Interviewer: The target is a type I restriction modification DNA specificity domain-containing protein from Mycoplasmatota: MSYIATKDIDFNRKIDYDNGVYIPNENVDKFKIAPKNSILLCIEGGSAGRKIGLIDRDVTFGNKLCCINSDFISNKFIFYYLQSDLFLNPFYKQMTGIIQGINLSLLKEIKIPVFSSCYQQDIINKLDRIYSLINMLN

The starting antibody Fv, with heavy (HC) and light (LC) chains each numbered sequentially, is: VH: QVQLKESGPGLVAPSQSLSITCTVSGFILDFYDISWIRQPPGKGLEWLGVIWTDDDKSYNSAFLSRLSISKDNSKSQVFLKMNSLQTDDTAIYYCVRTINNSLHVWGAGTTVTVSS VL: DVLMTQTPLSLPVSLGDQASISCRSSQSLLFSPNTNRLEWYLQKPGQSPQLLIYKASRRFSGVPDRFSGSGSGTDFTLKINRVEAEDLGLYYCFQSLKEPYTFGGGTKLEIK

Modelled complex:
């Protein structure tokens, strides 16, 4: 299974799965697994909020990345939302000055949850309204 | 409101081809996967395949290349084509809005009968 | 293909009874240590199926809490604590770990 670090995501939302780091199947259960159609978002360092990718296969991933996957709304829709000022303005406001990162606790305090969890009801409602407005404008 | 509506031929002769159109409304087709499920009379549910948001497809291998799924995002339509129909292809055919392979919103289904 | 075996095929009940439906897969449905790719669907008479339970144990939106799912790996159970008339119909388990994705044969929940 491929292991994805921040260096494997470029600033054009492309992921390099073949950068030579793989987790053997017998060791995969010791690592976090992101299922196909998840979003990987950089949450630490100078790339925080700027490196993002939508994965097309199951992967393991590094601790500078956050895995976001909704069971209720389109993950492709969330992928575009996370690139919008609606998300990024609060995200950067929460970044600490020295390291310019956000930890998982701070990320959960942004009103739009970024994890697949029981907090998804508010994000579903907001994204469903945005989706409905886009559909009406067509 | 989210809706999916299947439209098919109703009655089809054996060895002919089936074409079903799934017309969607209340959501942007580009952002959702669409699955095809069928239900033969008095029998259980059978997964036929899925078209992903990136236009990639996954098919049930039991249909041995006689199945094709495509879509037109600008028309909000998904298409199912099945060749070389047999009488055991008689079923209700459903299109289903799908997230993480979970079958969330189902169409009402369209009945296809394969008979001479 | 992953074979999904449901028991019983028919489950007659009285209203207010507890009902229990079993689903067994021929292969493990674990995606990760705490995530099973197993779902439960209800098809009421004359209707399309509807999602009840996903990831083996999580209720889908709007599903009453009298429905509960349990199990892991190859053995799964759907329980209905107090059966109501609106719960009658055909129940299917479904796996989405390995293609082709497969349903169980179904269980008919019906009045005695």
């Amino acid at each position: 299974m491929s292991y994805i670090a921040t260096k494997d995501i470029d600033f054009n939302r492309k992921i390099d799965y073949d950068n030579g780091v793989y987790i053997p199947n017998e060791n995969v259960d010791k690592f976090k697994i992101a299922p196909k159609n998840s979003i990987l978002l950089c949450i630490e360092g100078g790339s925080a909020g700027r490196k993002i990718g939508l994965i097309d296969r199951d992967v393991t991933f590094g601790n500078k990345l956050c895995c976001i996957n909704s069971d209720f709304i389109s993950n492709k829709f969330i992928f575009y939302y996370l690139q919008s000022d609606l998300f990024l303005n609060p995200f950067y406001k929460q970044m600490t000055g020295i390291i310019q990162g956000i930890n998982l606790s701070l990320l959960k305090e942004i009103k739009i949850p970024v994890f697949s969890s029981c907090y998804q009801q508010d994000i579903i409602n907001k994204l469903d309204r945005i989706y409905s407005l886009i559909n009406m404008l067509n | 409101q989210v809706q999916l509506k299947e439209s098919g031929p109703g009655l089809v002769a054996p060895s002919q081809s089936l074409s079903i159109t799934c017309t969607v409304s209340g959501f942007i087709l580009d952002f959702y996967d669409i699955s095809w499920i069928r239900q033969p009379p008095g029998k259980g549910l059978e997964w036929l395949g899925v078209i992903w948001t990136d236009d990639d497809k996954s098919y049930n291998s039991a249909f041995l290349s006689r199945l094709s799924i495509s879509k037109d995002n600008s028309k909000s339509q998904v298409f199912l084509k099945m060749n070389s129909l047999q009488t055991d292809d008689t079923a209700i055919y459903y299109c289903v809005r799908t997230i993480n392979n979970s079958l969330h919103v189902w169409g009402a289904g369209t009945t296809v009968t394969v008979s001479s | 293909d992953v074979l999904m075996t449901q028991t019983p095929l028919s489950l007659p009940v009285s209203l207010g009874d507890q009902a229990s439906i079993s689903c067994r897969s021929s292969q493990s449905l674990l995606f990760s240590p705490n995530t099973n790719r197993l779902e439960w669907y209800l098809q009421k008479p004359g209707q399309s199926p509807q999602l009840l339970i996903y990831k083996a144990s999580r209720r889908f939106s709007g599903v009453p809490d009298r429905f509960s799912g349990s199990g892991s790996g190859t053995d799964f159970t759907l329980k209905i604590n107090r059966v109501e008339a609106e719960d009658l119909g055909l129940y299917y388990c479904f796996q989405s770990l390995k293609e082709p994705y497969t349903f169980g044969g179904g269980t008919k929940l019906e009045i005695k």

Designer: Every structure and outcome here is computed, and none is measured.

Interviewer: What do HC F27Y and LC K55R do in round one?

Designer: Predicted affinity is far lower. HC F27 has no lasting target contact, while LC K55 forms a salt bridge with target D71. Arginine keeps that charge, but the model cannot place the variant reliably, so the cause is unclear.

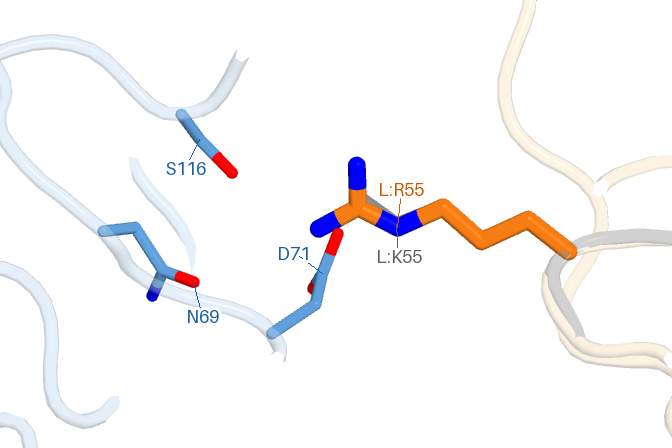
LC K55R near target N69 and D71, with the old side chain gray, the new orange and the target blue. Dashes in these pictures mark polar contacts in a single prediction; the description keeps to bonds found in a majority of the models.

Interviewer: And HC F27I with LC Y54F?

Designer: Predicted affinity is about the same, so the parent sequence stays. HC 27 still makes no steady contact. LC framework position 54 rests against target D71 and F72 with either ring, suggesting its hydroxyl is dispensable.

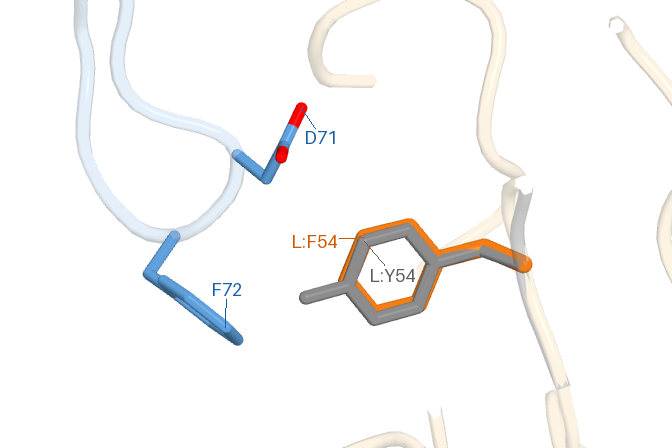
LC Y54F beside target D71 and F72.

Interviewer: Next come HC I99Y, HC H104W and LC K55E.

Designer: This variant is less likely to bind, by the model. The parent sequence grips target D71 through HC I99 packing, an HC H104 hydrogen bond to its backbone and the LC K55 salt bridge. All are lost, and the antibody docks differently, with HC Y99 against target F11. Added bulk and charge repulsion could both contribute.

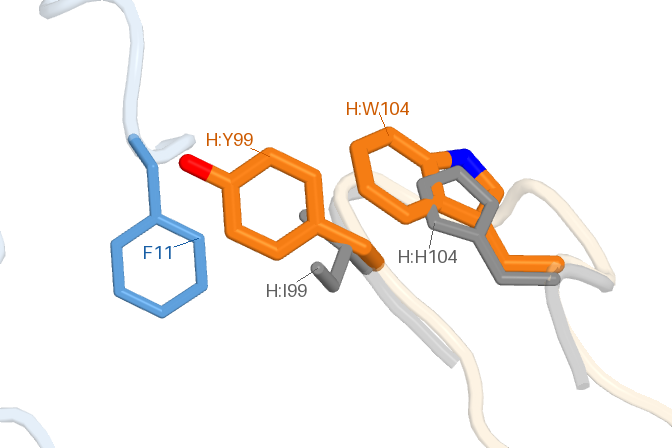
HC I99Y and H104W, with target F11.

Interviewer: How about HC I28W, HC N100E and LC F31H?

Designer: They are predicted to weaken binding greatly, leaving no trustworthy pose. HC I28 has no stable contact, but HC N100 hydrogen-bonds to target N69, D71, N75 and the S70 backbone, and LC F31 lies against target I33, P35 and D58. Glutamate may be repelled by D71, though no mutation is tested alone.

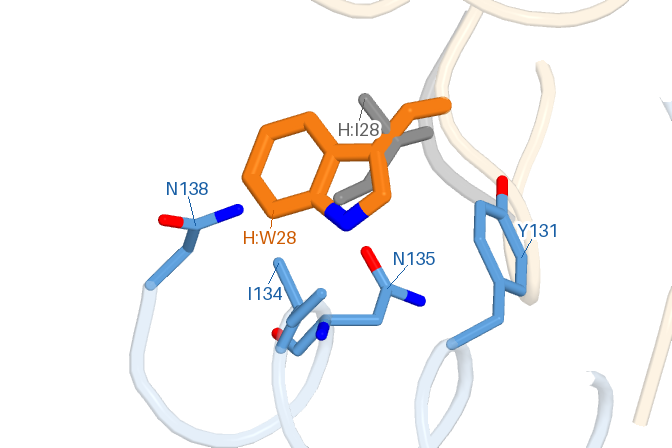
HC I28W near target Y131, I134, N135 and N138.

Interviewer: What happens with HC D30F and H104Q?

Designer: Predicted affinity is higher, and this becomes the parent sequence. HC 30 trades a backbone hydrogen bond to target K76 for packing against K76 and Y80, plausibly because a ring suits the lysine's hydrocarbon stem and the tyrosine. HC Q104 keeps histidine's bond to the target D71 backbone. As the pose shifts, HC T53 gains a backbone bond to K76, and LC R58 loses its salt bridge to D71. Neither mutation can take sole credit.

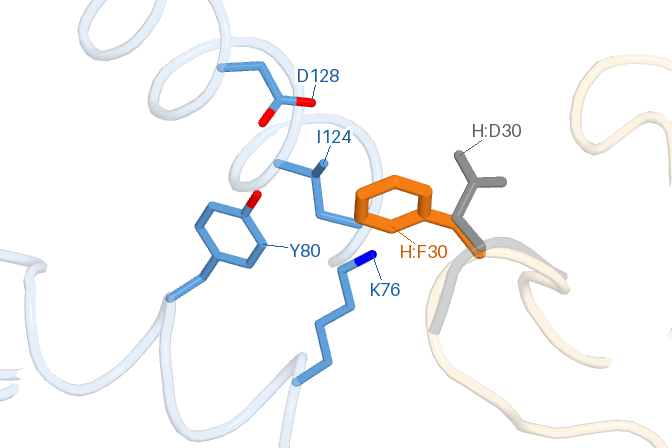
HC D30F near target K76 and Y80.

Interviewer: The next round combines HC I28K, F31L and N100Q.

Designer: Together they are predicted to weaken binding. HC 28 remains uninvolved, and HC L31 keeps phenylalanine's contacts with target S74, K76, F77 and Y80. HC Q100, however, only grazes the site where asparagine hydrogen-bonds, perhaps because it is too long. HC F30 also loses its packing, although its backbone bond and the LC R58 salt bridge return.

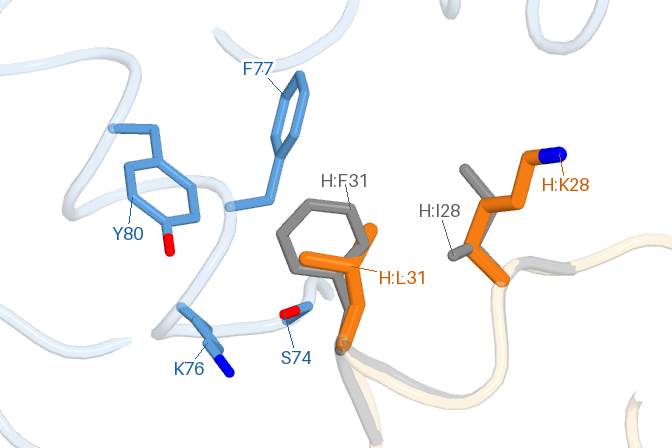
HC F31L and I28K, with target S74, K76, F77 and Y80.

Interviewer: What about HC D33T and I99W?

Designer: By the model, the antibody is much less likely to bind, and its placement is uncertain. In the parent sequence, HC D33 brushes target N37, and HC I99 nestles against target D71, F72 and I73. Both variants with a large ring at HC 99 fare poorly, hinting at limited room, but both carry other mutations.

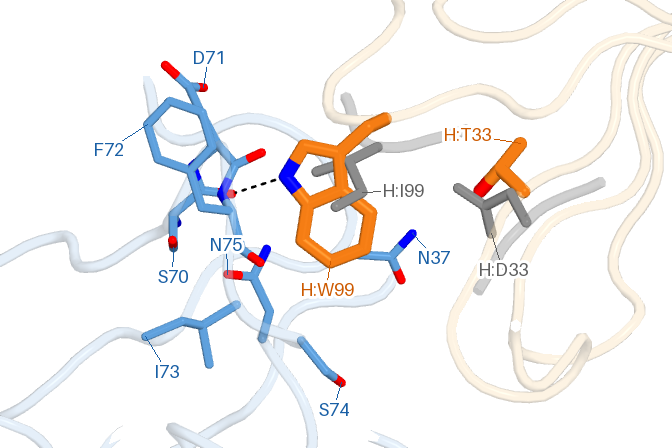
HC I99W and D33T beside target N37 and the S70 to N75 stretch.

Interviewer: And HC F27L, HC F31Q and LC S32M?

Designer: Predicted affinity is sharply lower, with no dependable pose to inspect. Of the original residues, only HC F31 holds the target steadily. Polar glutamine may be a poor match for the target's F77 and Y80 rings.

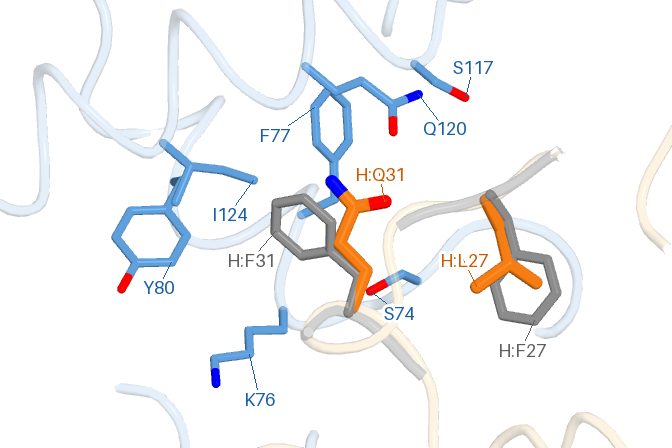
HC F31Q and F27L, with target K76, F77, Y80 and S117.

Interviewer: Suppose HC F27L comes with HC F31L and LC F31S instead.

Designer: That set is predicted to weaken binding. HC L27 only skims target S117, while HC L31 still packs, reaching target I124 instead of Y80. LC S31 gives up the ring's packing against target I33, P35 and D58, a plausible cost. The pose shifts, adding contacts from HC G26 and LC P33 but separating HC W52 from target K36.

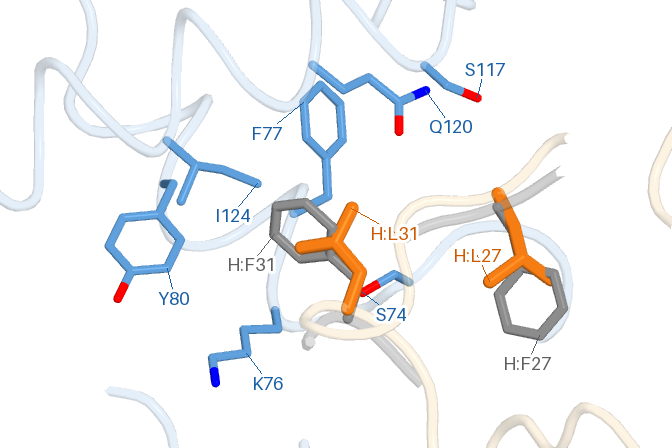
HC F31L and F27L, with target K76, F77, S117 and I124.

Interviewer: What do HC T53I, D54T and D56T do?

Designer: The result is more likely to bind, by the model, and is carried forward as the parent sequence. HC 53 keeps its packing and backbone bond with target K76, and isoleucine also reaches target N37, L54 and N75. HC 54, previously without a steady partner, now rests on target L54 and D56. HC 56 moves from grazing target K36 to grazing target D56.

I infer that extra nonpolar surface suits target L54, and that removing two negative charges eases the approach to target D56, though the contributions cannot be separated. In the shifted pose, HC F30 regains its backbone bond to K76, while HC F31 leaves target Y80.

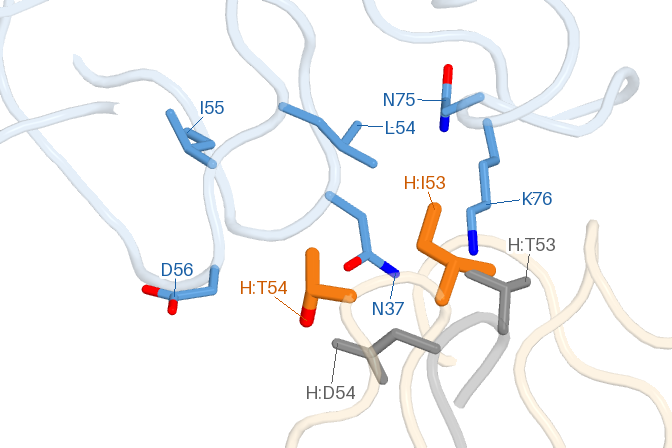
HC T53I and D54T beside target N37, L54, D56 and K76.

Interviewer: How do HC F30K, I53W and Q104H fare?

Designer: Predicted affinity is much lower, and no convincing pose emerges. Lysine replaces the ring against target K76 with a like charge, and tryptophan may overfill isoleucine's space. Histidine at HC 104 already bonds to target D71 in the starting design, so it seems a less likely culprit.

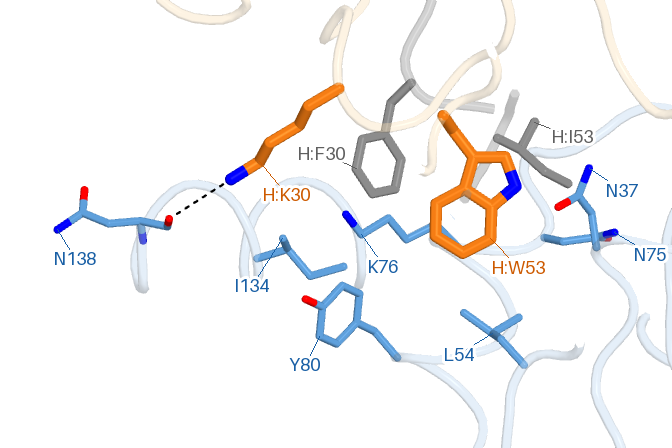
HC I53W and F30K near target N37, L54, K76 and Y80.

Interviewer: And HC I53L with N100R?

Designer: The pair is predicted to weaken binding substantially. HC L53 keeps isoleucine's contacts except target N75. HC R100 merely leans on target N69 and S70, losing asparagine's hydrogen bonds. As with glutamate and glutamine, a longer side chain seems to fit poorly here.

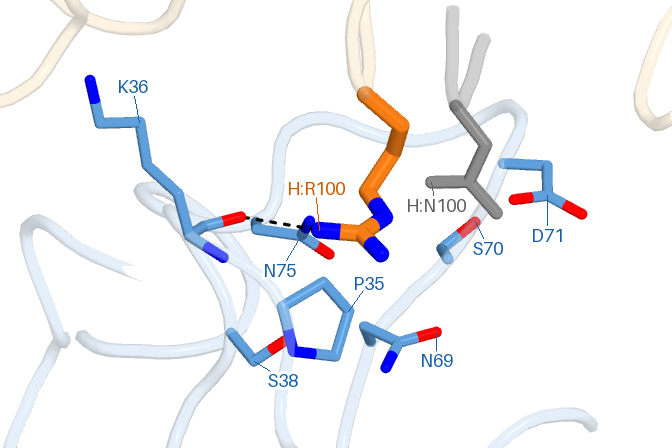
HC N100R near target N69, S70, D71 and N75.

Interviewer: What about HC K57I and LC N36Y?

Designer: Predicted affinity is essentially unchanged, and neither is kept. Neither position engages the target steadily before or after.

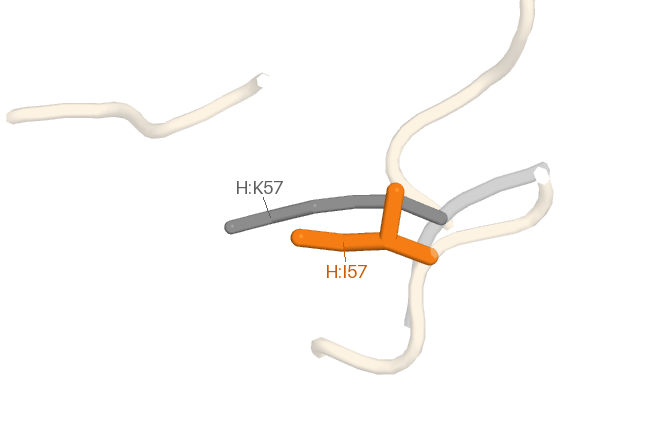
HC K57I, with no target residue close enough to show.

Interviewer: And HC Y32F, HC N101S and LC L97N?

Designer: The variant is about as likely to bind, by the model, so the parent sequence stands. HC 32 meets target S74 with or without its hydroxyl, and the other positions make no lasting contact.

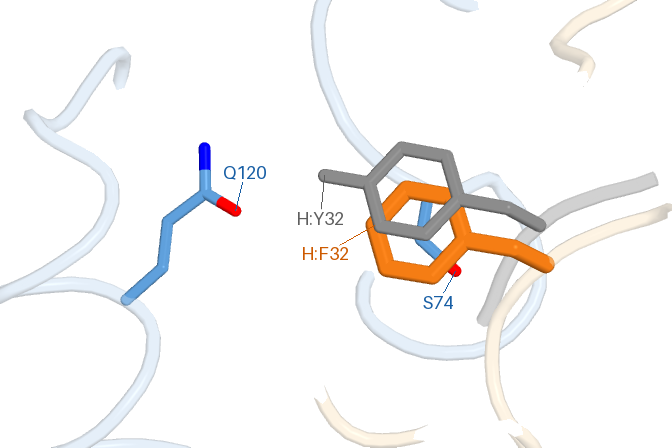
HC Y32F with target S74 and Q120.

Interviewer: Which design comes out best overall?

Designer: The one carrying HC D30F, T53I, D54T, D56T and H104Q, whose predicted affinity is far higher than at the start: VH: QVQLKESGPGLVAPSQSLSITCTVSGFILFFYDISWIRQPPGKGLEWLGVIWITDTKSYNSAFLSRLSISKDNSKSQVFLKMNSLQTDDTAIYYCVRTINNSLQVWGAGTTVTVSS VL: DVLMTQTPLSLPVSLGDQASISCRSSQSLLFSPNTNRLEWYLQKPGQSPQLLIYKASRRFSGVPDRFSGSGSGTDFTLKINRVEAEDLGLYYCFQSLKEPYTFGGGTKLEIK

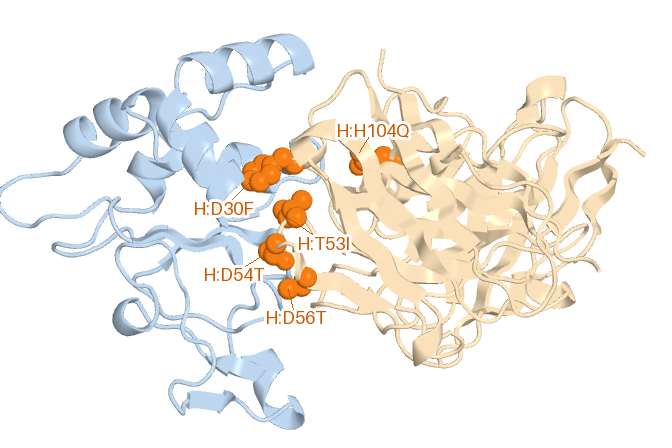
The final complex, with the target pale blue, the binder pale orange and the mutated side chains as orange spheres.

Interviewer: What does this target want from a binder?

Designer: The predictions favor nonpolar packing around a precise polar core. Phenylalanines at HC 30 and 31 cover target K76, F77, Y80 and I124, while HC I53 and T54 cover target L54. LC F31 supplies a ring for target I33 and P35, and HC W52 one for target K36.

The core favors asparagine's short amide at HC 100. Around it, target D71 takes compact packing from HC I99, a ring from LC 54, a backbone hydrogen bond from HC Q104 and a positive charge from LC K55. LC R37 and E99 add salt bridges to target D58 and K36, respectively.

With the caution that every round changes several residues, the predictions argue against longer side chains at HC 100, large rings at HC 53 or 99, polar replacements for the interface phenylalanines, and negative charge beside target D71.